# Mutating an antibody Fv against a MutS-like N-terminal domain

A phenylalanine on a β-strand is the landmark of this site on a bacterial target, the DNA mismatch repair protein MutS-like N-terminal domain-containing protein. Loops from both antibody chains met over its ring.

Target sequence: MIAKKLINRYKELKQQVPDCILVMQVGIFMQVMNDDAHTIAELTGLQLQMGGDVNQPVVVGGFPHSGLNKYVGLLVREGHSVAVALQDEQKERHIREIIRVEIQKL

Starting Fv, VH and VL: VH: EVKLEESGGGLVQPGGSMKLSCAASGFTFSKHEMNWVRQSPEKGLEWVAEIEEKSFNSAIYYAESVKERFTILRDDSKSSVYLQMNSLRAEDTGIYYCSRINIVSETRPEAAMDVWGAGTTVTVSS VL: DIQMTQSPTSLSASVGETVTITCRTSENVIFLLTWYQQKQGKSPQVLVYNAKNLADGVPSRFSGSGSGTQYSLKINSLQPEDFGTYYCQHLFDTPRTFGGGTKLEIK

A model of the two together, with the target as the first chain:
């Protein structure tokens, strides 16, 4: 049930930033899901696993919270805007930073 | 060898104060979350507090039972973590361990509290 | 807080038997579940991390399984050195809650 709640929260936050790769804090890890997980794995070699249940399967990737700047830097260098969601003291997760890439400028 | 060593335990009266220390060696201390865990016959193992590593401003978390009475501190220059305990109660009696969280993989969400000290005993009794 | 319900609370078994200890979590901990062994007078030692990964040096007679909210530690062919207390813990969130423990006594 908690994994479903986290999956739903990821989807809610992703709707606010549909043009960004969303990385969401879960404890000491940052997580990415579905299309964003595939994108980050292709660029970084991050390993993916299946999450959720049979009724709501989700592809999930995760990396240490301490690696956040490294992964964000790699994504931005490859032209991806990134949204970072962090948890507060009540473990509620909110987007706290958006790094947008200006791909159109030459 | 990775090693943690607690000290500072002893006998203290209810309402008293005590400071525990944990000295680390054999690893890059500043890159690890550090934890205090206590143990009593009545409650078994009980997580007490965590202090995160510096890249997240050393964020601090407490068990509800010790919040506002205990303070966890770290000193990366001395590879040490501390637990200041105030307003001690009988239920705080136990063996206090420090432990690190070790990130086992940089590409998978894998971690363990893999190294523990031998513990230091705190007895809160009249 | 995530509640960890460990069962049984105590268990007696003979050398050579197979036993299973269970840990139920009130929330999905996404495989971030650790099993510890604690021998009397010693600090806890990791047996299994991330639900099913054996820590270095742990005999293959130990195995972890489970997902979501249900996890198990299985000990095949019990040895005299396996007596002690076993705990589960999650690392999904803070507080890093432990199960109540299972005391394993060898007959």
């Amino acid at each position: 049930m908690i994994a479903k709640k986290l999956i739903n929260r990821y989807k809610e936050l992703k709707q606010q930033v549909p043009d960004c790769i969303l990385v969401m804090q879960v404890g000491i890890f940052m997580q990415v899901m579905n299309d964003d997980a595939h994108t980050i794995a292709e660029l970084t070699g991050l390993q993916l696993q299946m999450g959720g249940d049979v009724n709501q399967p989700v592809v999930v990737g995760g990396f240490p919270h301490s690696g956040l700047n490294k992964y964000v830097g790699l994504l931005v260098r490859e032209g991806h805007s990134v949204a970072v969601a962090l948890q507060d003291e009540q473990k509620e997760r909110h987007i706290r930073e958006i790094i947008r890439v200006e791909i159109q400028k030459l | 060898e990775v090693k943690l060593e607690e000290s500072g335990g002893g006998l203290v009266q209810p309402g008293g104060s005590m400071k525990l220390s944990c000295a680390a060696s054999g690893f890059t201390f500043s890159k690890h979350e550090m934890n205090w865990v206590r143990q009593s016959p009545e409650k078994g193992l009980e997580w007490v507090a965590e202090i995160e590593e510096k890249s997240f401003n050393s964020a601090i978390y407490y068990a509800e039972s010790v919040k506002e009475r205990f303070t966890i501190l770290r000193d990366d220059s001395k590879s040490s973590v501390y637990l200041q305990m105030n307003s001690l109660r009988a239920e705080d009696t136990g063996i206090y361990y420090c432990s690190r969280i070790n990130i086992v993989s940089e590409t998978r969400p894998e971690a363990a509290m893999d190294v523990w000290g031998a513990g230091t005993t705190v007895t809160v009794s009249s | 807080d995530i509640q960890m319900t460990q069962s049984p609370t105590s268990l007696s078994a003979s050398v050579g038997e197979t036993v299973t200890i269970t840990c139920r979590t009130s929330e999905n901990v996404i495989f971030l579940l650790t099993w510890y062994q604690q021998k009397q007078g010693k600090s806890p030692q990791v047996l299994v991390y991330n639900a099913k990964n054996l820590a270095d040096g742990v005999p293959s007679r130990f195995s972890g399984s489970g997902s979501g909210t249900q996890y198990s530690l299985k000990i095949n062919s019990l040895q005299p050195e396996d007596f002690g207390t076993y705990y589960c813990q999650h690392l999904f969130d803070t507080p890093r809650t432990f199960g109540g423990g299972t005391k394993l006594e060898i007959k």

All structures and binding outcomes here were computed, and none was measured. Numbering runs sequentially along each chain and follows no antibody scheme. Each variant was compared with the parent, meaning the best design up to that point.

At the start, VH Ile103, Pro109 and Ala111 and VL Leu32 surrounded that ring, target Phe29. Farther out, VH Glu106 paired with target Lys70, and VL Asp93 with target Lys91.

## Arginine in place of VH Ser55, serine in place of VH Thr107

Arginine at 55 in CDR-H2, with serine at 107 in CDR-H3, was predicted to be severely damaging. Ser55 had grazed target Ser66, and Thr107 had shared a backbone hydrogen bond with target Gln47. The variant could not be placed reliably on the target, so neither its contacts nor the culprit could be identified. The parent stayed.

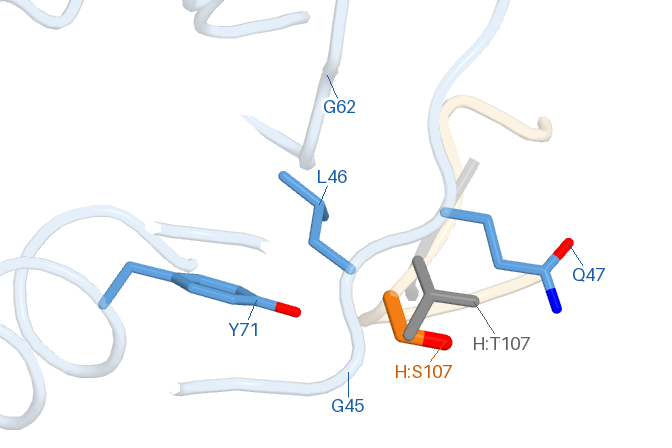
Serine in place of VH Thr107 near target Leu46, Gln47 and Tyr71, with the old side chain gray, the new one orange and target residues blue. Here and below, any dashes link polar atoms that lie close in one sampled model; the description keeps to bonds found in a majority of the models.

## Tyrosine in place of VH Glu106

Tyrosine at this CDR-H3 position was predicted to weaken binding and was dropped. Glu106 had formed a salt bridge with target Lys70 and a backbone hydrogen bond to target Tyr71. No dependable pose emerged for the variant, but a neutral ring cannot form that salt bridge, so the lost charge was a plausible cause.

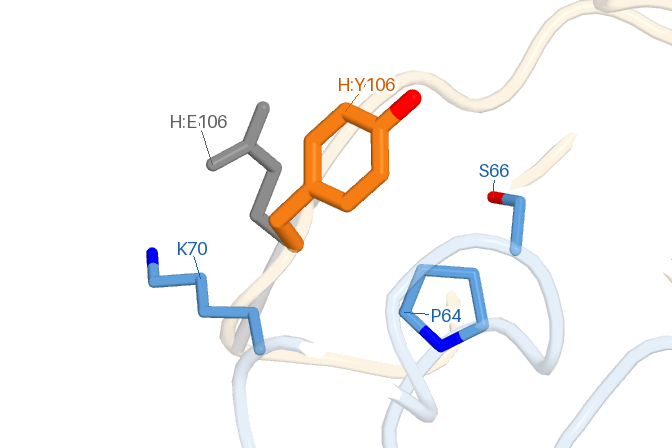
Tyrosine in place of VH Glu106, with target Pro64, Ser66 and Lys70.

## Methionine in place of VH Pro109

Methionine at 109 in CDR-H3 was predicted to be helpful and entered the parent. Proline had rested against target Phe29 and Gly62. Methionine kept both and reached target Gln31, although VH Ile103 and Ala111 lost touch with Phe29. Its longer, flexible side chain probably covered this stretch of sheet better.

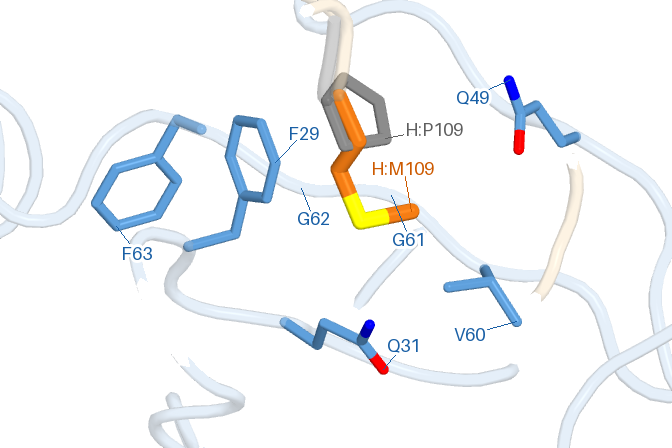
Methionine in place of VH Pro109, with target Phe29, Gln31 and Gly62.

## Phenylalanine in place of VL Ile30, valine in place of VL Leu32

The calculation disfavored this CDR-L1 pair, Phe30 with Val32, and it was discarded. Ile30 had touched target Ile2, whereas the ring lay against target Gln49, Gly51 and Val60. Valine still reached target Phe29, but VL Thr94 lost a hydrogen bond to target Lys91. That loss may have outweighed the new packing, though it could not be assigned to either mutation.

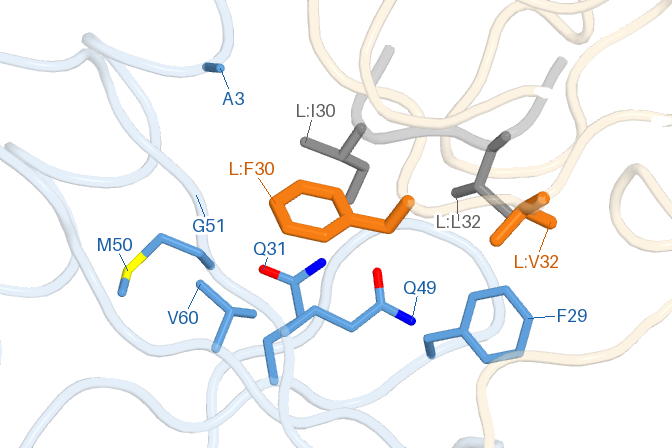
Phenylalanine in place of VL Ile30 and valine in place of VL Leu32, with target Phe29, Gln49, Gly51 and Val60.

## Leucine in place of VH Glu33

Leucine at 33 in CDR-H1 was predicted to be harmless but brought no gain, so glutamate stayed. Both side chains leaned on target Ile28. This suggested that the contact used glutamate's hydrocarbon stem and did not need its charge.

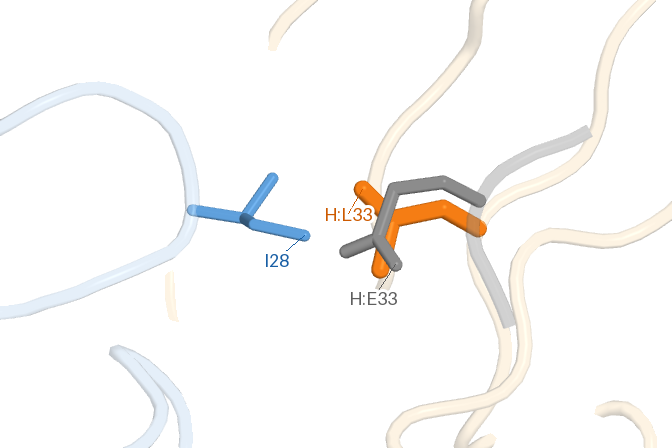
Leucine in place of VH Glu33, beside target Ile28.

## Asparagine in place of VH Thr107, phenylalanine in place of VL Ile30

Together, Asn107 and Phe30 were predicted to strengthen binding, and both were carried forward. Asparagine preserved the backbone hydrogen bond to target Gln47 and added contact with target Leu46. The VL position traded target Ile2 for Ala3 on the same helix. Either change could have improved the fit, and neither was tested alone.

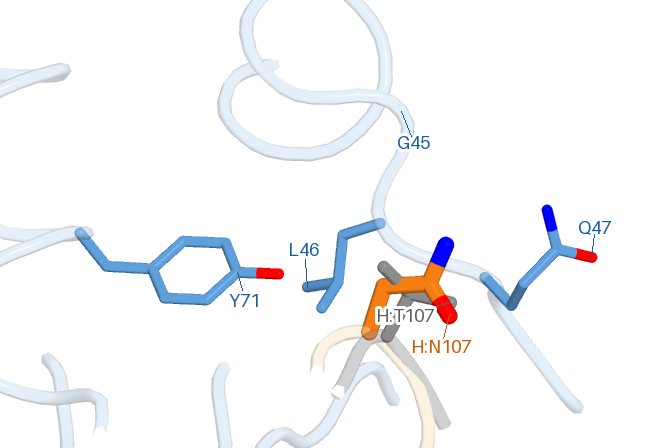
Asparagine in place of VH Thr107, with target Leu46, Gln47 and Tyr71.

## Isoleucine in place of VH Glu33, proline in place of VH Met109

Combining Ile33 with a return to Pro109 was predicted to be harmful, and the parent was kept. Isoleucine still touched target Ile28, and VL Asn28 gained packing against target Ala3. Proline held target Phe29 and Gly62 but gave up Gln31. The reversion was the likelier cause, since methionine had already beaten proline on its own.

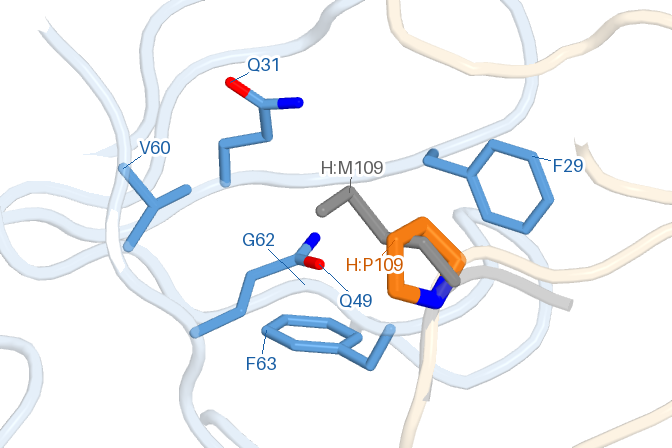
Proline in place of VH Met109, with target Phe29, Gln31 and Gly62.

## Aspartate in place of VH Lys31

Aspartate at 31 in CDR-H1 was disfavored by the calculation and left behind. The mutation reversed a charge, but neither residue made lasting contact with the target, so the contacts did not explain the result.

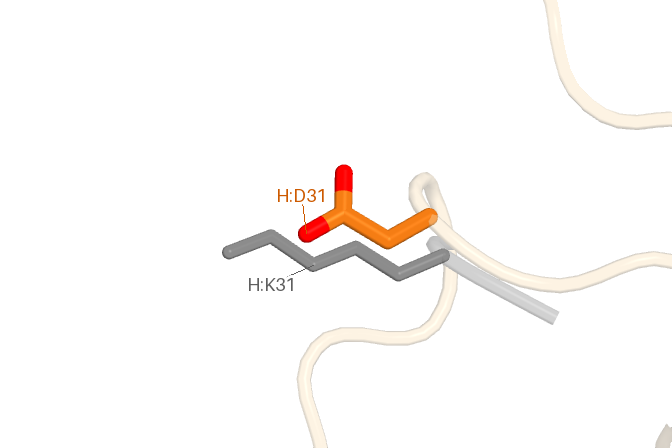
Aspartate in place of VH Lys31, with no target residue near enough to draw.

## Serine in place of VL Asp93

Serine at 93 in CDR-L3 was predicted to weaken binding sharply and was rejected. Aspartate had lain against target Lys91 and formed a salt bridge with it. Serine, shorter and uncharged, held no stable contact at all. The charge pair therefore looked like an anchor for this loop.

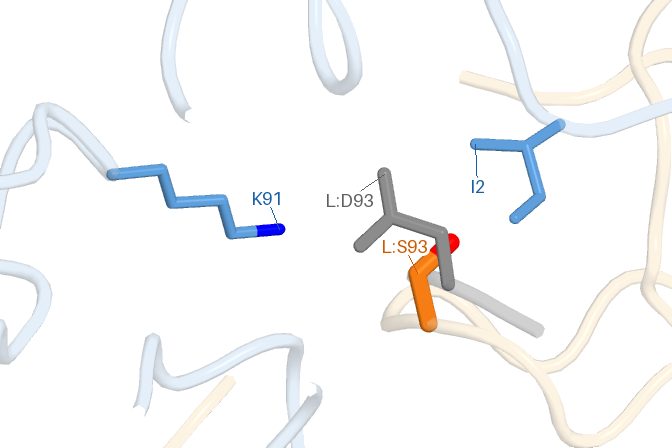
Serine in place of VL Asp93, with target Ile2 and Lys91.

## Glycine in place of VH Glu33, tyrosine in place of VL Phe30

Gly33 with Tyr30 was predicted to be very damaging, and neither was kept. Glycine, having no side chain, lost the contact with target Ile28. Where phenylalanine had packed against target Ala3, tyrosine only brushed Ala3, Gln49 and Gly51. Packing thinned in both places, so the blame could not be divided.

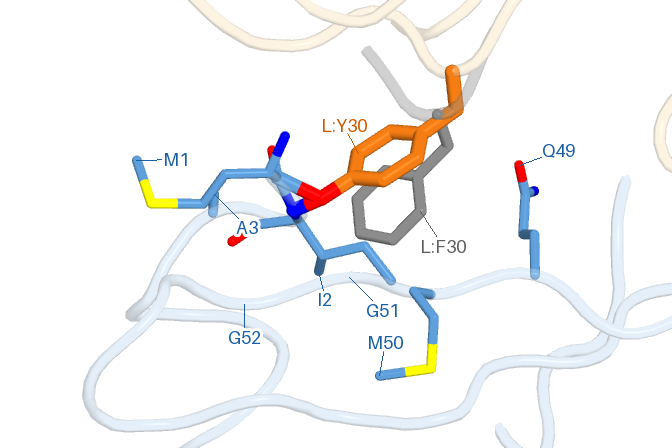
Tyrosine in place of VL Phe30, with target Ala3, Gln49 and Gly51.

## Glutamate in place of VL Asn28, valine in place of VL Leu32

In CDR-L1, Glu28 with Val32 was predicted to be harmful and was set aside. Asn28 had only skimmed target Ala3, while glutamate packed against Ala3 and Gly51 and hydrogen-bonded to the Gly52 backbone. Valine stayed on target Phe29. VL Phe92 also reached target Gln31, and VL Asp93 gained a salt bridge with target Arg93. These added contacts left the decline unexplained.

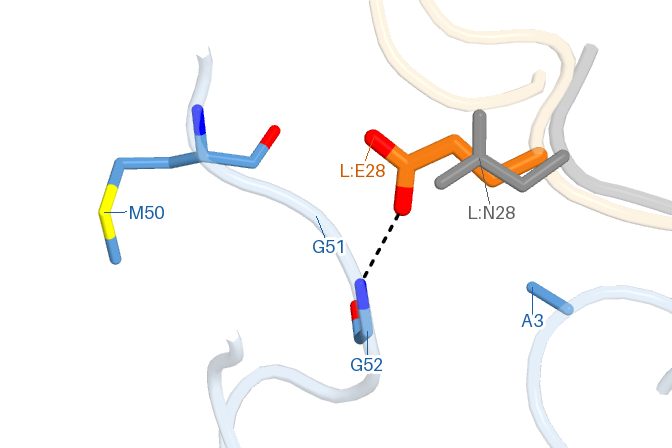
Glutamate in place of VL Asn28, with target Ala3, Gly51 and Gly52.

## Glutamate in place of VL Phe30

Glutamate at 30 was predicted to be tolerated, with no real change, so phenylalanine remained. Packing against target Ala3 gave way to a hydrogen bond with target Gln31, and neighboring VL Phe31 came off target Gln49. The polar gain may have offset the lost packing, suggesting that this position did not require a ring.

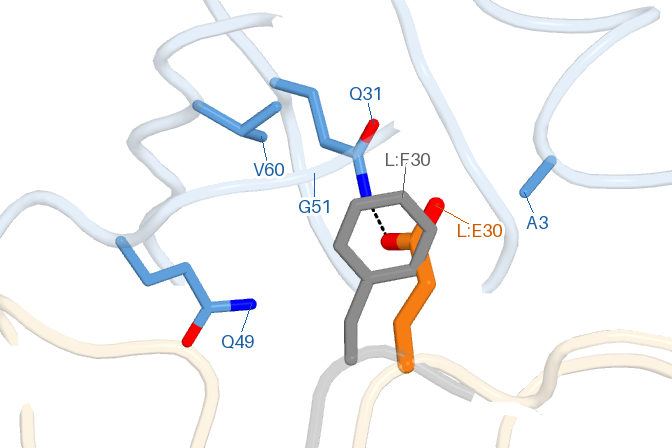
Glutamate in place of VL Phe30, with target Ala3, Gln31 and Gln49.

## Isoleucine in place of VH Phe56, aspartate in place of VL Phe31

Ile56 in CDR-H2 with Asp31 in CDR-L1 was predicted to be advantageous, and this variant became the parent. Phe56 had touched target His65, and isoleucine reached Ile28 as well. Asp31 was only marginally in touch with target Gln49, but VL Phe30 now packed there and made a backbone hydrogen bond to it. VL Asp93 picked up target Ile2, while VH Asn107 left Leu46. Removing the rings may have let the loops settle, though neither mutation was isolated.

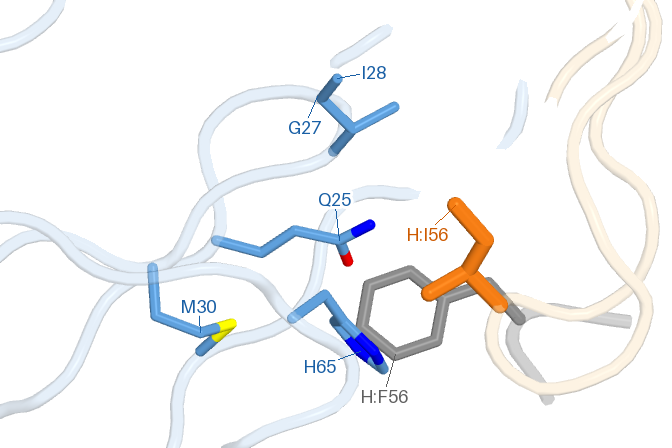
Isoleucine in place of VH Phe56, with target Ile28 and His65.

## Phenylalanine in place of VH Ile103

The calculation strongly disfavored phenylalanine at 103 in CDR-H3, so isoleucine stayed. Both touched target Ile28, Phe29 and Pro64, but with the ring the pose shifted. VH Glu33 lost target Ile28, and VH Ile56 lost Ile28 and His65. In exchange, VH Glu33 and Glu52 hydrogen-bonded to target Ser66 and His65, respectively, and VH Ile101 met Ile28. The ring was probably too bulky for this central spot.

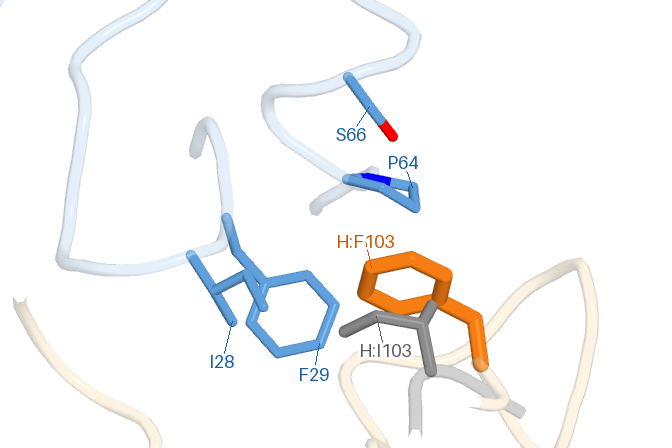
Phenylalanine in place of VH Ile103, with target Ile28, Phe29 and Pro64.

## Valine in place of VL Leu32

On its own, Val32 was predicted to be harmless, without improving on leucine, which was retained. The shorter side chain still met target Phe29, though VH Ile103 slipped off that ring and VL Asp93 off target Ile2. This hinted that valine alone had not caused the earlier paired declines, although those had different parents.

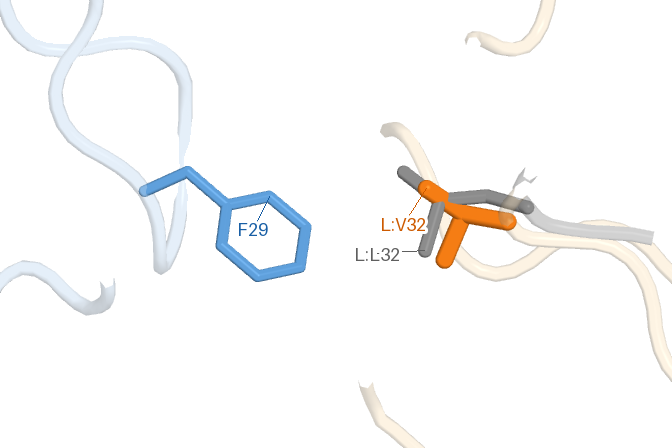
Valine in place of VL Leu32, beside target Phe29.

## Tryptophan in place of VH Ile56, valine in place of VL Leu32

Trp56 with Val32 was predicted to weaken binding greatly and was not adopted. Tryptophan abandoned target Ile28, lay against Gln25, His65, Leu68 and Leu86, and hydrogen-bonded to His65, as did VH Glu33. Valine kept target Phe29. However, VH Tyr61 lost target Lys91, VH Ile103 lost Phe29, and VL Ile2 lost target Ile2. With valine tolerated alone in this parent, the large indole was the likely cause, perhaps by straining the fit elsewhere.

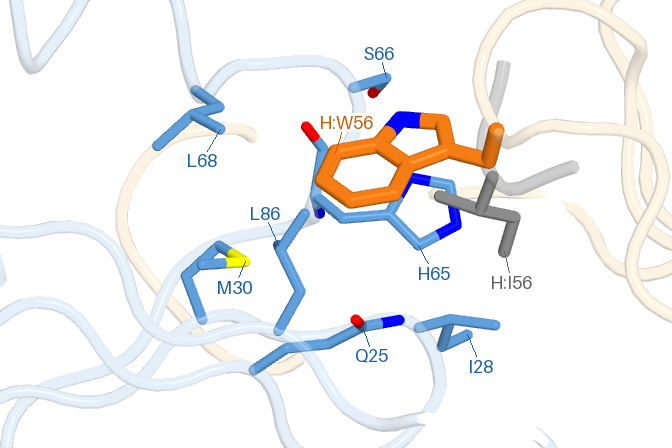
Tryptophan in place of VH Ile56, with target Gln25, Ile28, His65, Leu68 and Leu86.

## Tryptophan in place of VH Ile56, tyrosine in place of VL Phe92

Pairing Trp56 with Tyr92 in CDR-L3 was predicted to be harmful, and the parent stood. Tryptophan again left target Ile28 for Leu68 and Leu86 while hydrogen-bonding to His65. Tyrosine kept target Leu6, exchanged Ala3 for Val26 and Gln31, and hydrogen-bonded to Gln31. VL Asp93 gained target Val26 and Arg93, and VL Glu27 moved from target Met1 to Ala3. VH Ile103 again lost target Phe29, and VL Ile2 lost target Ile2. The repeated pattern pointed toward tryptophan, leaving tyrosine's own effect unknown.

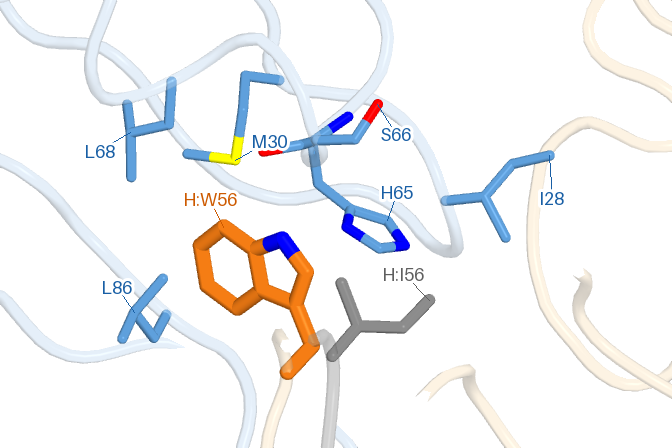
Tryptophan in place of VH Ile56, with target Ile28, His65, Leu68 and Leu86.

## The resulting design

The best design carried VH Ile56, Asn107 and Met109 with VL Phe30 and Asp31. It was predicted to bind far better than the starting Fv, with a confidently modelled interface.

Final sequence: VH: EVKLEESGGGLVQPGGSMKLSCAASGFTFSKHEMNWVRQSPEKGLEWVAEIEEKSINSAIYYAESVKERFTILRDDSKSSVYLQMNSLRAEDTGIYYCSRINIVSENRMEAAMDVWGAGTTVTVSS VL: DIQMTQSPTSLSASVGETVTITCRTSENVFDLLTWYQQKQGKSPQVLVYNAKNLADGVPSRFSGSGSGTQYSLKINSLQPEDFGTYYCQHLFDTPRTFGGGTKLEIK

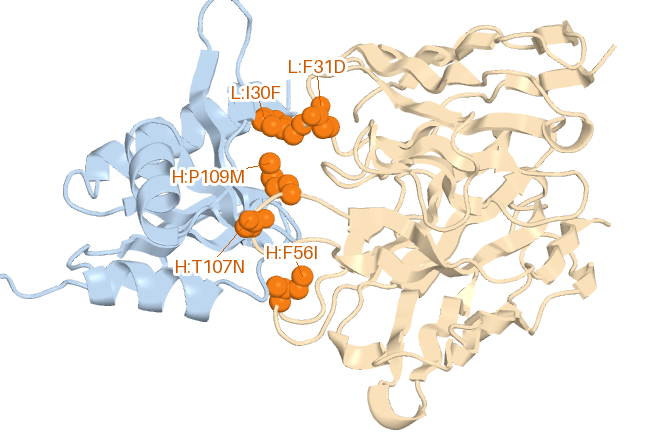
The whole final complex, with the target pale blue, the Fv pale orange and side chains that differ from the start as orange spheres.

## What this target wants from a binder

The predictions favored aliphatic side chains around target Ile28 and Phe29. Those were isoleucine at VH 103, methionine at VH 109 reaching on to target Gln31, and leucine or valine at VL 32. Isoleucine at VH 56 bridged target Ile28 and His65, although its benefit was seen only alongside VL Asp31.

Around that core, they favored acidic partners for the target's lysines: VH Glu106 for Lys70 and VL Asp93 for Lys91. Backbone hydrogen bonds from VH Asn107 to target Gln47 and from VH Arg108 to target Gly62 also held CDR-H3 in the final model. VH 33 accepted glutamate or leucine, and VL 30 phenylalanine or glutamate.

The calculations argued against removing either lysine's acidic partner, placing aspartate at VH 31, or introducing a bulky ring at VH 103 and probably VH 56. Extra contacts often accompanied weaker predicted binding, so a new one was best judged by what happened to the rest of the interface.